A binder to the bifunctional deaminase-reductase domain protein faces a chemically mixed site, where aromatic and aliphatic side chains lie among charged residues and backbone polar groups. Covering such a surface means displacing water, at a cost that new interactions must repay. The binder here is a 119-residue nanobody, and all structures and binding effects described are inferred by computation, not observed.

Target sequence: MGVLVYSAITSLDGYIADEKGNFDWAVPDAQVHAFINDLERSAGTYLYGRRMYETMAGWDDPEALPDQSPLSEEFSEIWRSADKVVYSTTLEAVSTARTRMEREFDPEAVHRMKAAAKRDLIVGGPGLAEHAFRARLVDECHLFVTPVVVGGGTRALPDGLRLDLELLAERRFDAGTVYLRYRVRNSDVAGAERNL

Starting nanobody: EVQLVESGGGVVQPGGSLRLSCAASGFTFSDNFMYWYRQAAGIERELIASIDNDGDADYVDSVKGRFTISRDNSENTMYLQMNSLRAEDTGLYYCATVQRMSNLPIRVWGQGTLVTVSS

Predicted structure:
Amino acid sequence: MGVLVYSAITSLDGYIADEKGNFDWAVPDAQVHAFINDLERSAGTYLYGRRMYETMAGWDDPEALPDQSPLSEEFSEIWRSADKVVYSTTLEAVSTARTRMEREFDPEAVHRMKAAAKRDLIVGGPGLAEHAFRARLVDECHLFVTPVVVGGGTRALPDGLRLDLELLAERRFDAGTVYLRYRVRNSDVAGAERNL
Amino acid sequence: EVQLVESGGGVVQPGGSLRLSCAASGFTFSDNFMYWYRQAAGIERELIASIDNDGDADYVDSVKGRFTISRDNSENTMYLQMNSLRAEDTGLYYCATVQRMSNLPIRVWGQGTLVTVSS
Repeated sequence: MGVLVYSAITSLDGYIADEKGNFDWAVPDAQVHAFINDLERSAGTYLYGRRMYETMAGWDDPEALPDQSPLSEEFSEIWRSADKVVYSTTLEAVSTARTRMEREFDPEAVHRMKAAAKRDLIVGGPGLAEHAFRARLVDECHLFVTPVVVGGGTRALPDGLRLDLELLAERRFDAGTVYLRYRVRNSDVAGAERNL
Repeated sequence: EVQLVESGGGVVQPGGSLRLSCAASGFTFSDNFMYWYRQAAGIERELIASIDNDGDADYVDSVKGRFTISRDNSENTMYLQMNSLRAEDTGLYYCATVQRMSNLPIRVWGQGTLVTVSS
């Protein structure tokens, strides 16, 4: 059974981009990038909306990577070896390896996908992740909290949704980013007990 | 594929001018912030100027008043006009942008164009 992970690099105040759409402050240094590659090496499947997929599709060719760094080459290999599922009503075709398209996000189909998976699944982008959170499908939240306050913009986590979390792990990086690994406590899970 | 190609570097006397260009492809240029960095020998790359998608620019103090960043969204090109050049402006000049990959932002670089200010 696969674990569905939402992962994000955020400002301290919980955004993935500021009000102007800038996210250069979220670019990881080599230490953080290497850690992310280690985490995602175990990923079997990426789930994307259209916009996230279109951003990612340009990285399918390791010879076309703009920086040619070993860390980016490793991430490209991790990404190419995983399955991708793209949710879109408007995208006509996909061109990357191991990629399929679905016309809508169906929580029951995603639940079956998790049950059948041998490796973890990663949902990319806050829009698709909101659907997964509201359906109680997200099992873990991995946050890389940068030492920046941006004061507004694109939220990393859903509005108007209470989530109860259990801290599983944390790490402080040298430049001030903090990794936080949370289990999401999905209430109403059959057979689960809670303290009253 | 995302590509950034710098041009316009060369050798110039102190007090001279150069105009650098960065031709971009493989992404929606008008939706992205663009950056100029420079790297002197033995030093890490430093940000010197940025321009947002609306054309608003920021500069580090050492280049304010001498350098002007601009963009032409119809040509997918960013520029750096460099005036009153000094010896300390010598270095490799890189254009850059940031791309998101599976919630992993990556800074994307050009190959650089060399600027030499020599007397």

Numbering runs sequentially along each chain rather than following an antibody scheme. Each trial mutates, and is compared with, the template: the best nanobody so far, which is replaced only when improved upon.

## Trial 1: position 106

With p.Ile106Arg in CDR3, predicted affinity is lower. Arginine keeps isoleucine's contact with target Trp59 and adds Pro66, but its charge may be poorly accommodated by these nonpolar neighbours.

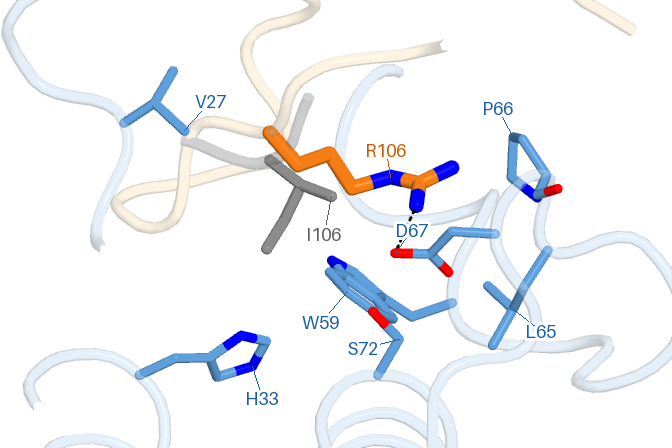
The p.Ile106Arg mutation near target Trp59 and Pro66, with the old side chain gray, the new one orange and target residues blue. These views use one predicted model apiece and draw its polar contacts as dashes; a bond that most other predictions lack is treated as absent in the text.

## Trial 2: positions 35 and 107

The pair p.Tyr35Arg/p.Arg107Gly is predicted to be very harmful. In the template, CDR1 Tyr35 hydrogen-bonds to target Asn22 and Asp24, while CDR3 Arg107 bonds to the target's Asp24 backbone and rests against Val27. The variant cannot be placed reliably, and neither mutation can be singled out.

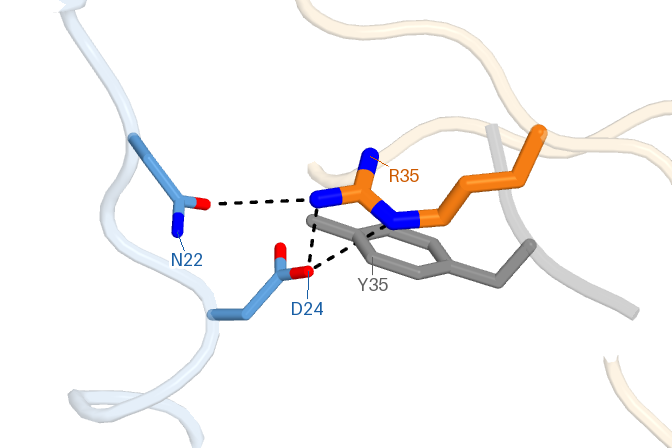
The p.Tyr35Arg mutation beside target Asn22 and Asp24.

## Trial 3: position 102

With p.Ser102Asn in CDR3, predicted affinity is higher. Serine lies against target Met56, whereas asparagine reaches Tyr46 and Tyr48, and binder Asn103 gains a hydrogen bond to the target's Val123 backbone. The longer polar side chain probably seats the loop better. This variant becomes the template.

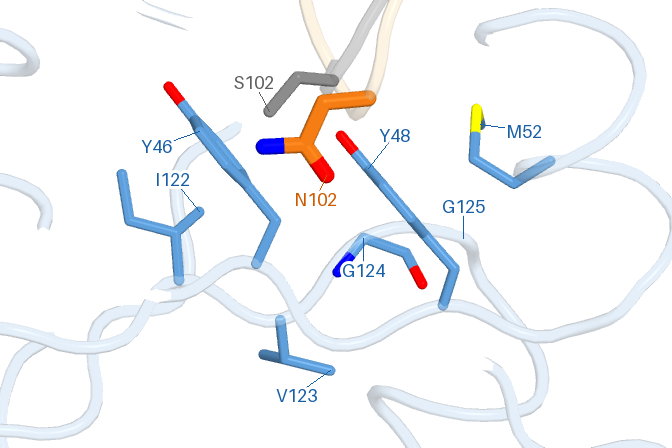
The p.Ser102Asn mutation near target Tyr46, Tyr48 and Val123.

## Trial 4: position 105

The CDR3 mutation p.Pro105Phe lowers predicted affinity sharply. Phenylalanine retains target Phe23, Ala26 and Val27 and exchanges Ile9 for Pro28, but binder Tyr35, Met101 and Asn102 lose contacts. Proline's constrained backbone may maintain the loop's shape.

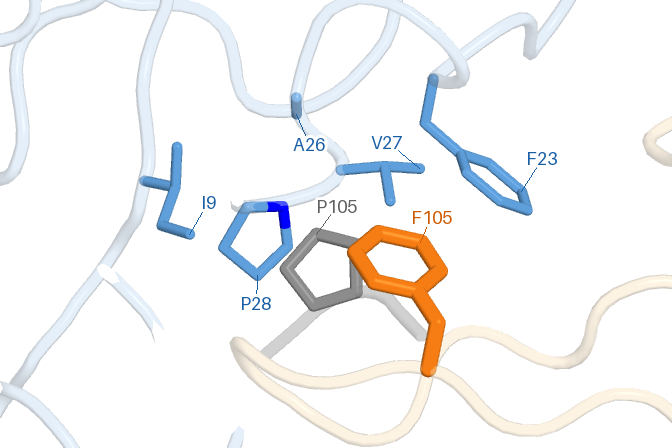
The p.Pro105Phe mutation among target Phe23, Ala26 and Val27.

## Trial 5: positions 33 and 102

For p.Phe33Asn/p.Asn102Val, predicted affinity is much lower. In CDR1, the ring covering target Lys20 and Asn22 gives way to an amide that only grazes Asn22. Val102 meets target Met56 instead of Tyr46 and Tyr48. Either loss could be responsible.

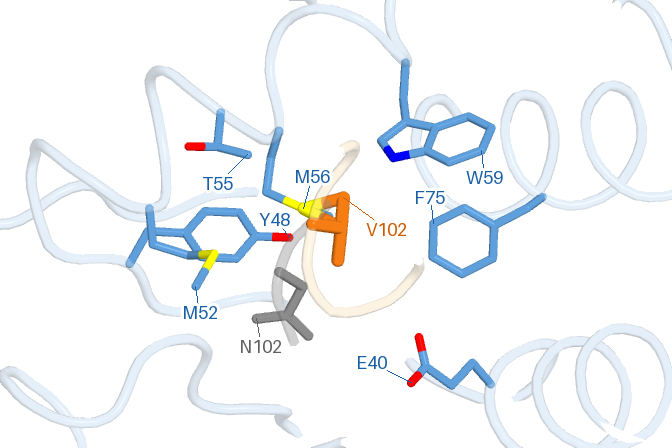
The p.Asn102Val mutation near target Tyr48 and Met56.

## Trial 6: position 107

Introducing p.Arg107Met is predicted to be very harmful, and no dependable binding geometry emerges. In this template, arginine only brushes target Asp24, Val27 and Gln68, so its contacts do not explain the size of the effect.

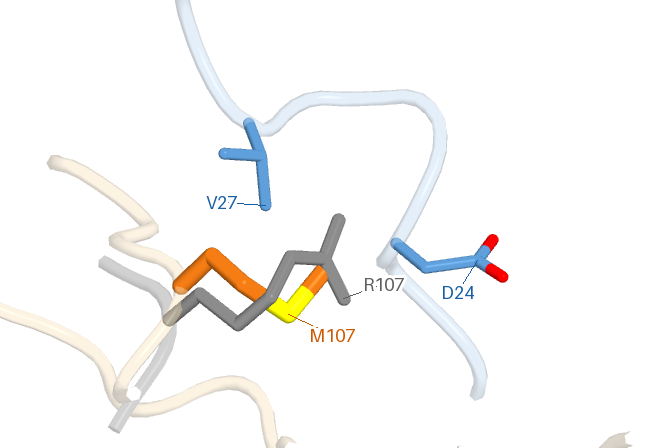
The p.Arg107Met mutation beside target Asp24 and Val27.

## Trial 7: position 100

With p.Arg100Lys in CDR3, predicted affinity is far lower. Lysine keeps contact with target Phe23 and adds Thr55, but forfeits arginine's hydrogen bond to the Ile16 backbone and approaches the positively charged target Arg51. Arginine's reach and bonding geometry appear to matter beyond its charge.

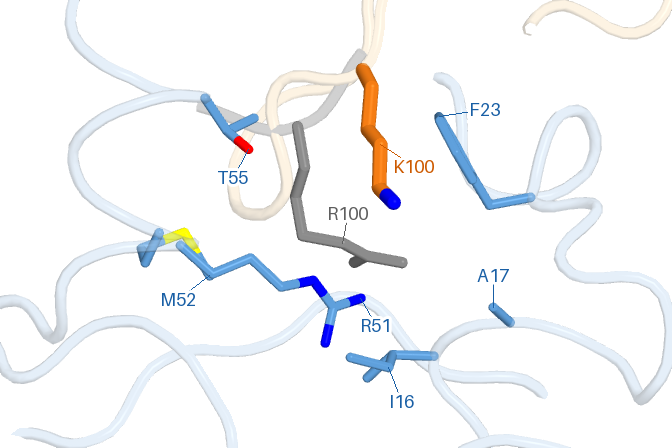
The p.Arg100Lys mutation near target Ile16, Phe23 and Arg51.

## Trial 8: position 107

The mutation p.Arg107Ser is predicted to be harmful. Arginine's light contacts give way to similarly light ones with target Val27 and Asp67. Losing positive charge near target Asp24 may contribute, but does not explain why serine costs less than methionine.

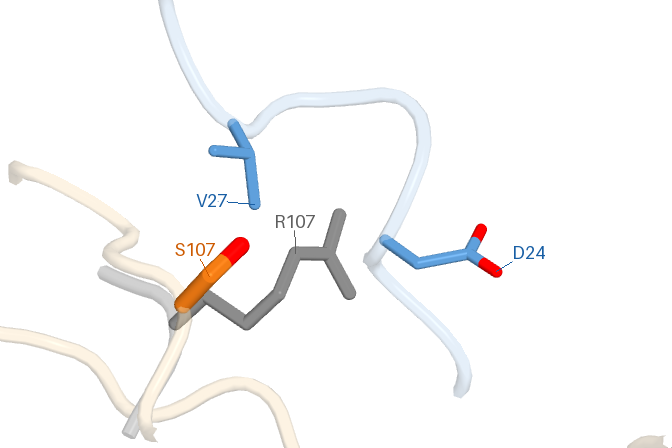
The p.Arg107Ser mutation beside target Asp24 and Val27.

## Trial 9: positions 26 and 99

Together, p.Gly26Asn/p.Gln99Leu are predicted to be helpful, and both enter the template. In CDR3, glutamine scarcely reaches target Phe23, whereas leucine settles against Trp59. In CDR1, Asn26 skims that tryptophan, where glycine had no steady partner. Binder Arg107 also regains its bond to the target's Asp24 backbone. Hydrophobic packing is a plausible cause, although neither mutation is tested alone.

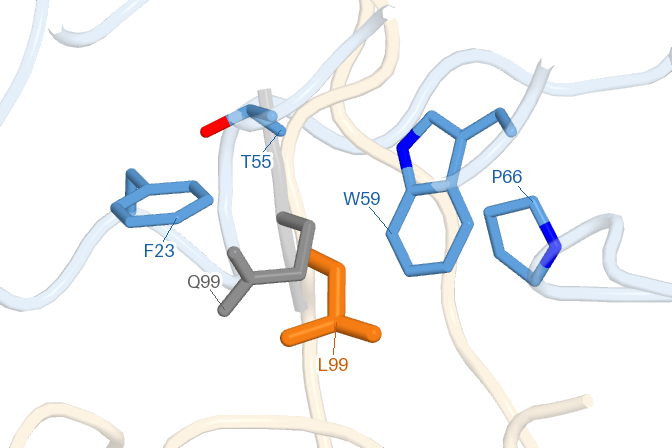
The p.Gln99Leu mutation near target Phe23 and Trp59.

## Trial 10: positions 33 and 103

For p.Phe33Tyr/p.Asn103Ser, predicted affinity is much lower. Tyrosine preserves the ring's packing and adds a hydrogen bond to the target's Lys20 backbone. In CDR3, serine loses asparagine's bonds to the backbone of target Ser7 and Gly125 and makes only marginal contact. That loss seems the likelier cause, but is not isolated.

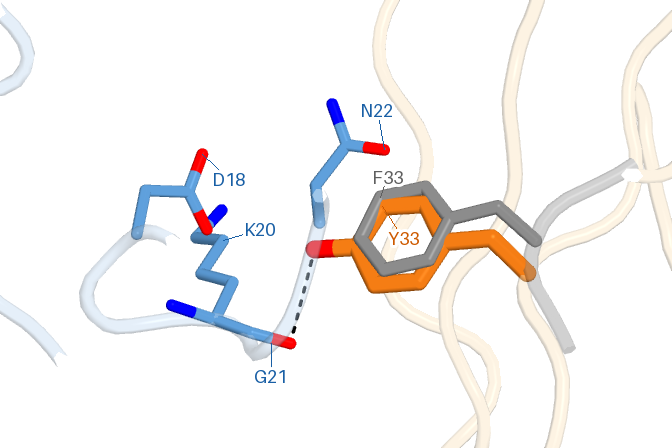
The p.Phe33Tyr mutation against target Lys20, Gly21 and Asn22.

## Trial 11: positions 102 and 107

The combination p.Asn102Gly/p.Arg107Tyr is predicted to be harmless but brings no gain, so the template stands. Glycine gives up asparagine's packing and its hydrogen bond to target Tyr48, bonding instead through its backbone to Thr55. Tyrosine keeps target Val27 but loses the Asp24 bond. New contacts along the loop may offset the losses.

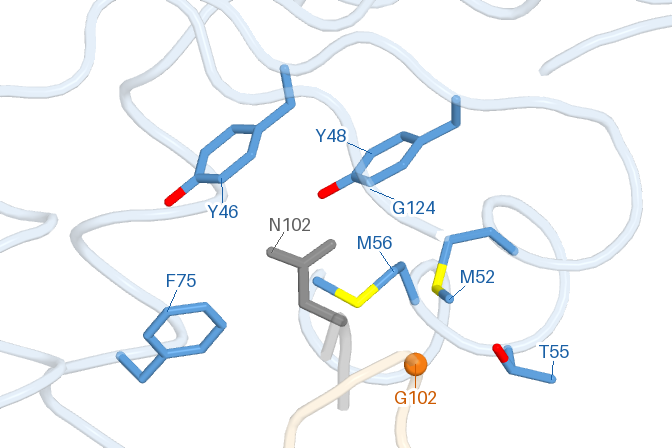
The p.Asn102Gly mutation near target Tyr48 and Thr55.

## Trial 12: position 104

In CDR3, p.Leu104Tyr lowers predicted affinity. Tyrosine retains leucine's contacts with target Pro28 and His33, adds Ile9 and Ile36, and hydrogen-bonds to His33. These gains leave the result unexplained, although binder Val2 does lose contact with target Pro66.

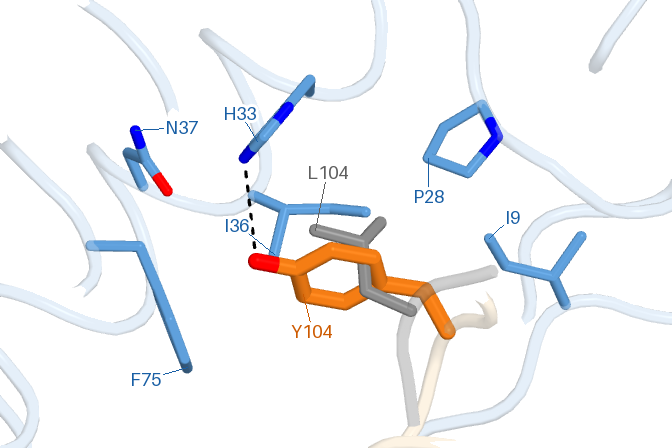
The p.Leu104Tyr mutation among target Pro28, His33 and Ile36.

## Trial 13: position 107

With p.Arg107Glu, predicted affinity is far lower. Contact with target Val27 persists, but glutamate cannot donate arginine's hydrogen bond to the Asp24 backbone. Its negative charge probably also disfavors this acidic neighbourhood.

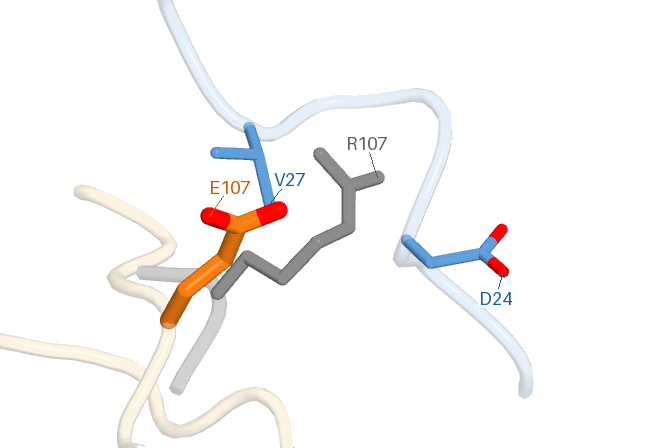
The p.Arg107Glu mutation beside target Asp24 and Val27.

## Trial 14: position 35

The mutation p.Tyr35Asp is predicted to be very harmful. Tyrosine bonds to target Asn22 and lies against Asp24, whereas aspartate does neither and brings a like charge close to Asp24. Repulsion plausibly compounds the loss, and binder Arg107 also loses its bond there.

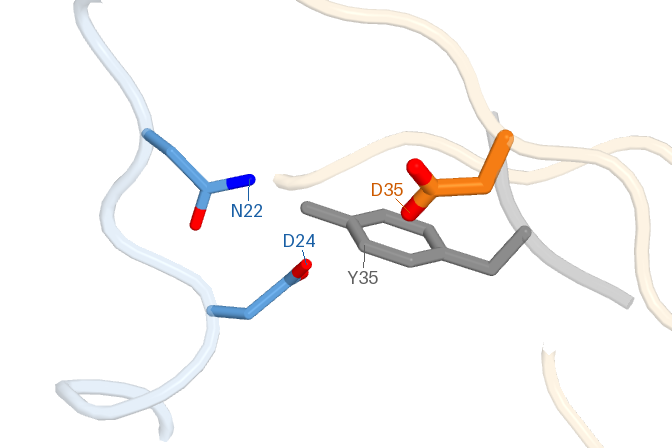
The p.Tyr35Asp mutation beside target Asn22 and Asp24.

## Trial 15: positions 35 and 102

For p.Tyr35Lys/p.Asn102Met, predicted affinity is lower. Lysine forms a salt bridge with target Asp24 but gives up the bond to Asn22. Methionine retains much of asparagine's packing without bonding to target Tyr48. The new charge pair apparently cannot repay the combined losses.

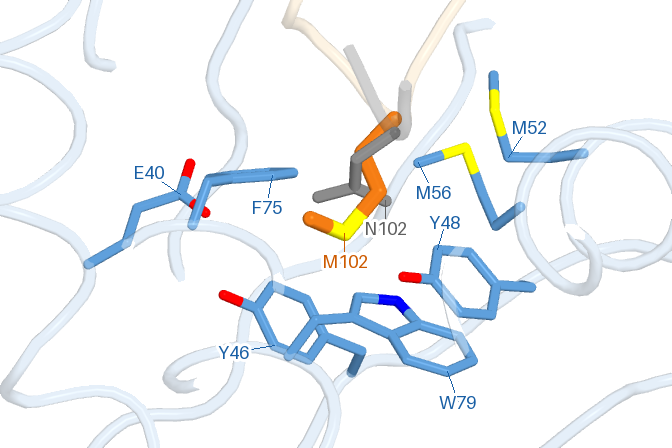
The p.Asn102Met mutation near target Tyr46, Tyr48 and Met56.

## Trial 16: position 103

With p.Asn103Phe, predicted affinity is higher. Hydrogen bonds to the backbone of target Ser7 and Gly125 give way to packing against Ser7, Ala8, Ile9, Ile36 and Phe144. Filling this largely nonpolar pocket seems worth more than bonding to its backbone. The mutation joins the template.

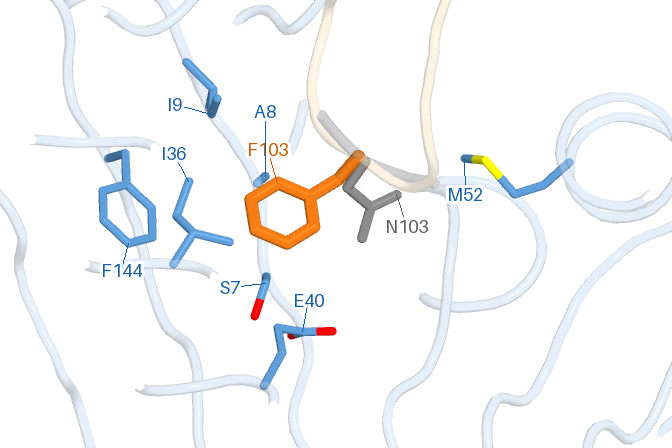
The p.Asn103Phe mutation among target Ile9, Ile36 and Phe144.

## Trial 17: position 103

Introducing p.Phe103Pro lowers predicted affinity steeply. Proline leaves the ring's pocket and meets only target Glu40, while binder Val2, Leu99 and Arg100 lose contacts with target Trp59. This suggests a reshaped loop as well as an unfilled cavity.

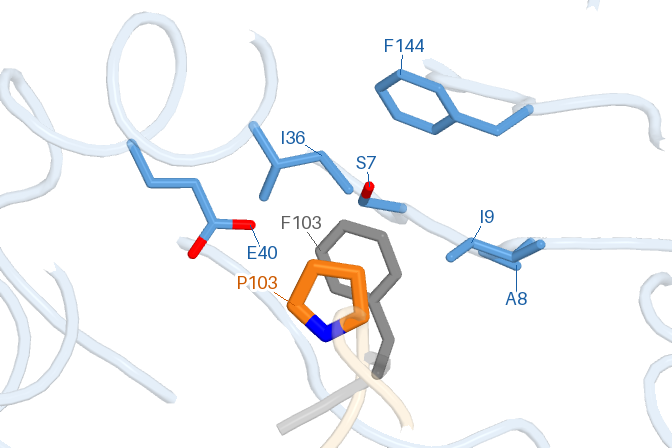
The p.Phe103Pro mutation near target Ile36, Glu40 and Phe144.

## Trial 18: position 33

The mutation p.Phe33Leu is predicted to be roughly neutral and is not retained. Leucine keeps target Gly21 and Asn22 while losing Lys20, suggesting that nonpolar bulk suffices without an aromatic ring.

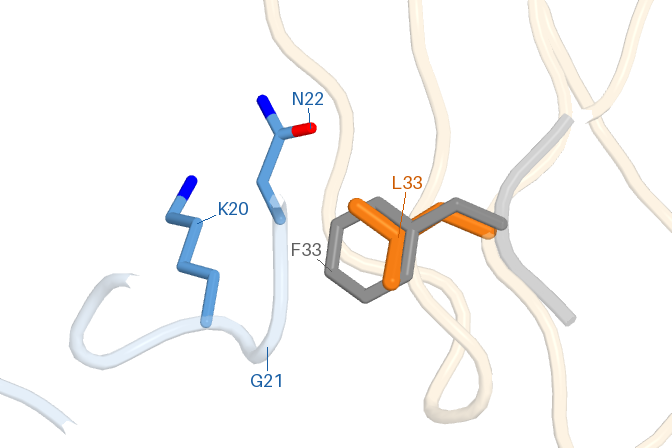
The p.Phe33Leu mutation beside target Lys20, Gly21 and Asn22.

## The resulting design and the site's preferences

The best design carries p.Gly26Asn/p.Gln99Leu/p.Ser102Asn/p.Asn103Phe. Its predicted affinity is much higher than that of the starting nanobody, and its interface is modelled with confidence.

Final sequence: EVQLVESGGGVVQPGGSLRLSCAASNFTFSDNFMYWYRQAAGIERELIASIDNDGDADYVDSVKGRFTISRDNSENTMYLQMNSLRAEDTGLYYCATVLRMNFLPIRVWGQGTLVTVSS

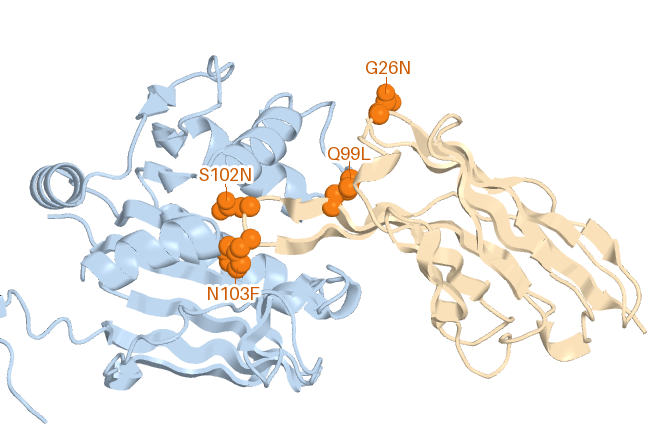
The final complex, with the target pale blue, the binder pale orange and side chains that differ from the start as orange spheres.

The predictions favor an interface carried mainly by CDR3. Its nonpolar elements are Phe103 in the pocket lined by target Ile9, Ile36 and Phe144, leucine rather than tyrosine at 104, and proline at 105. Leu99 against target Trp59 is favored too, though assessed only together with Asn26. The preferred polar residues are Asn102, bonding to target Tyr48, and arginines at 100 and 107, bonding to the target backbone at Ile16 and Asp24. The glycine and tyrosine pairing at 102 and 107 is a comparable alternative. In CDR1, the predictions favor phenylalanine or leucine at 33 and tyrosine at 35, against the target loop spanning Lys20 to Asp24.

They disfavor acidic residues near target Asp24, lysine at binder position 100, proline at 103, aromatic replacements at 104 or 105, arginine at 106, and methionine or serine at 107. An added contact or a conserved charge does not by itself protect predicted affinity.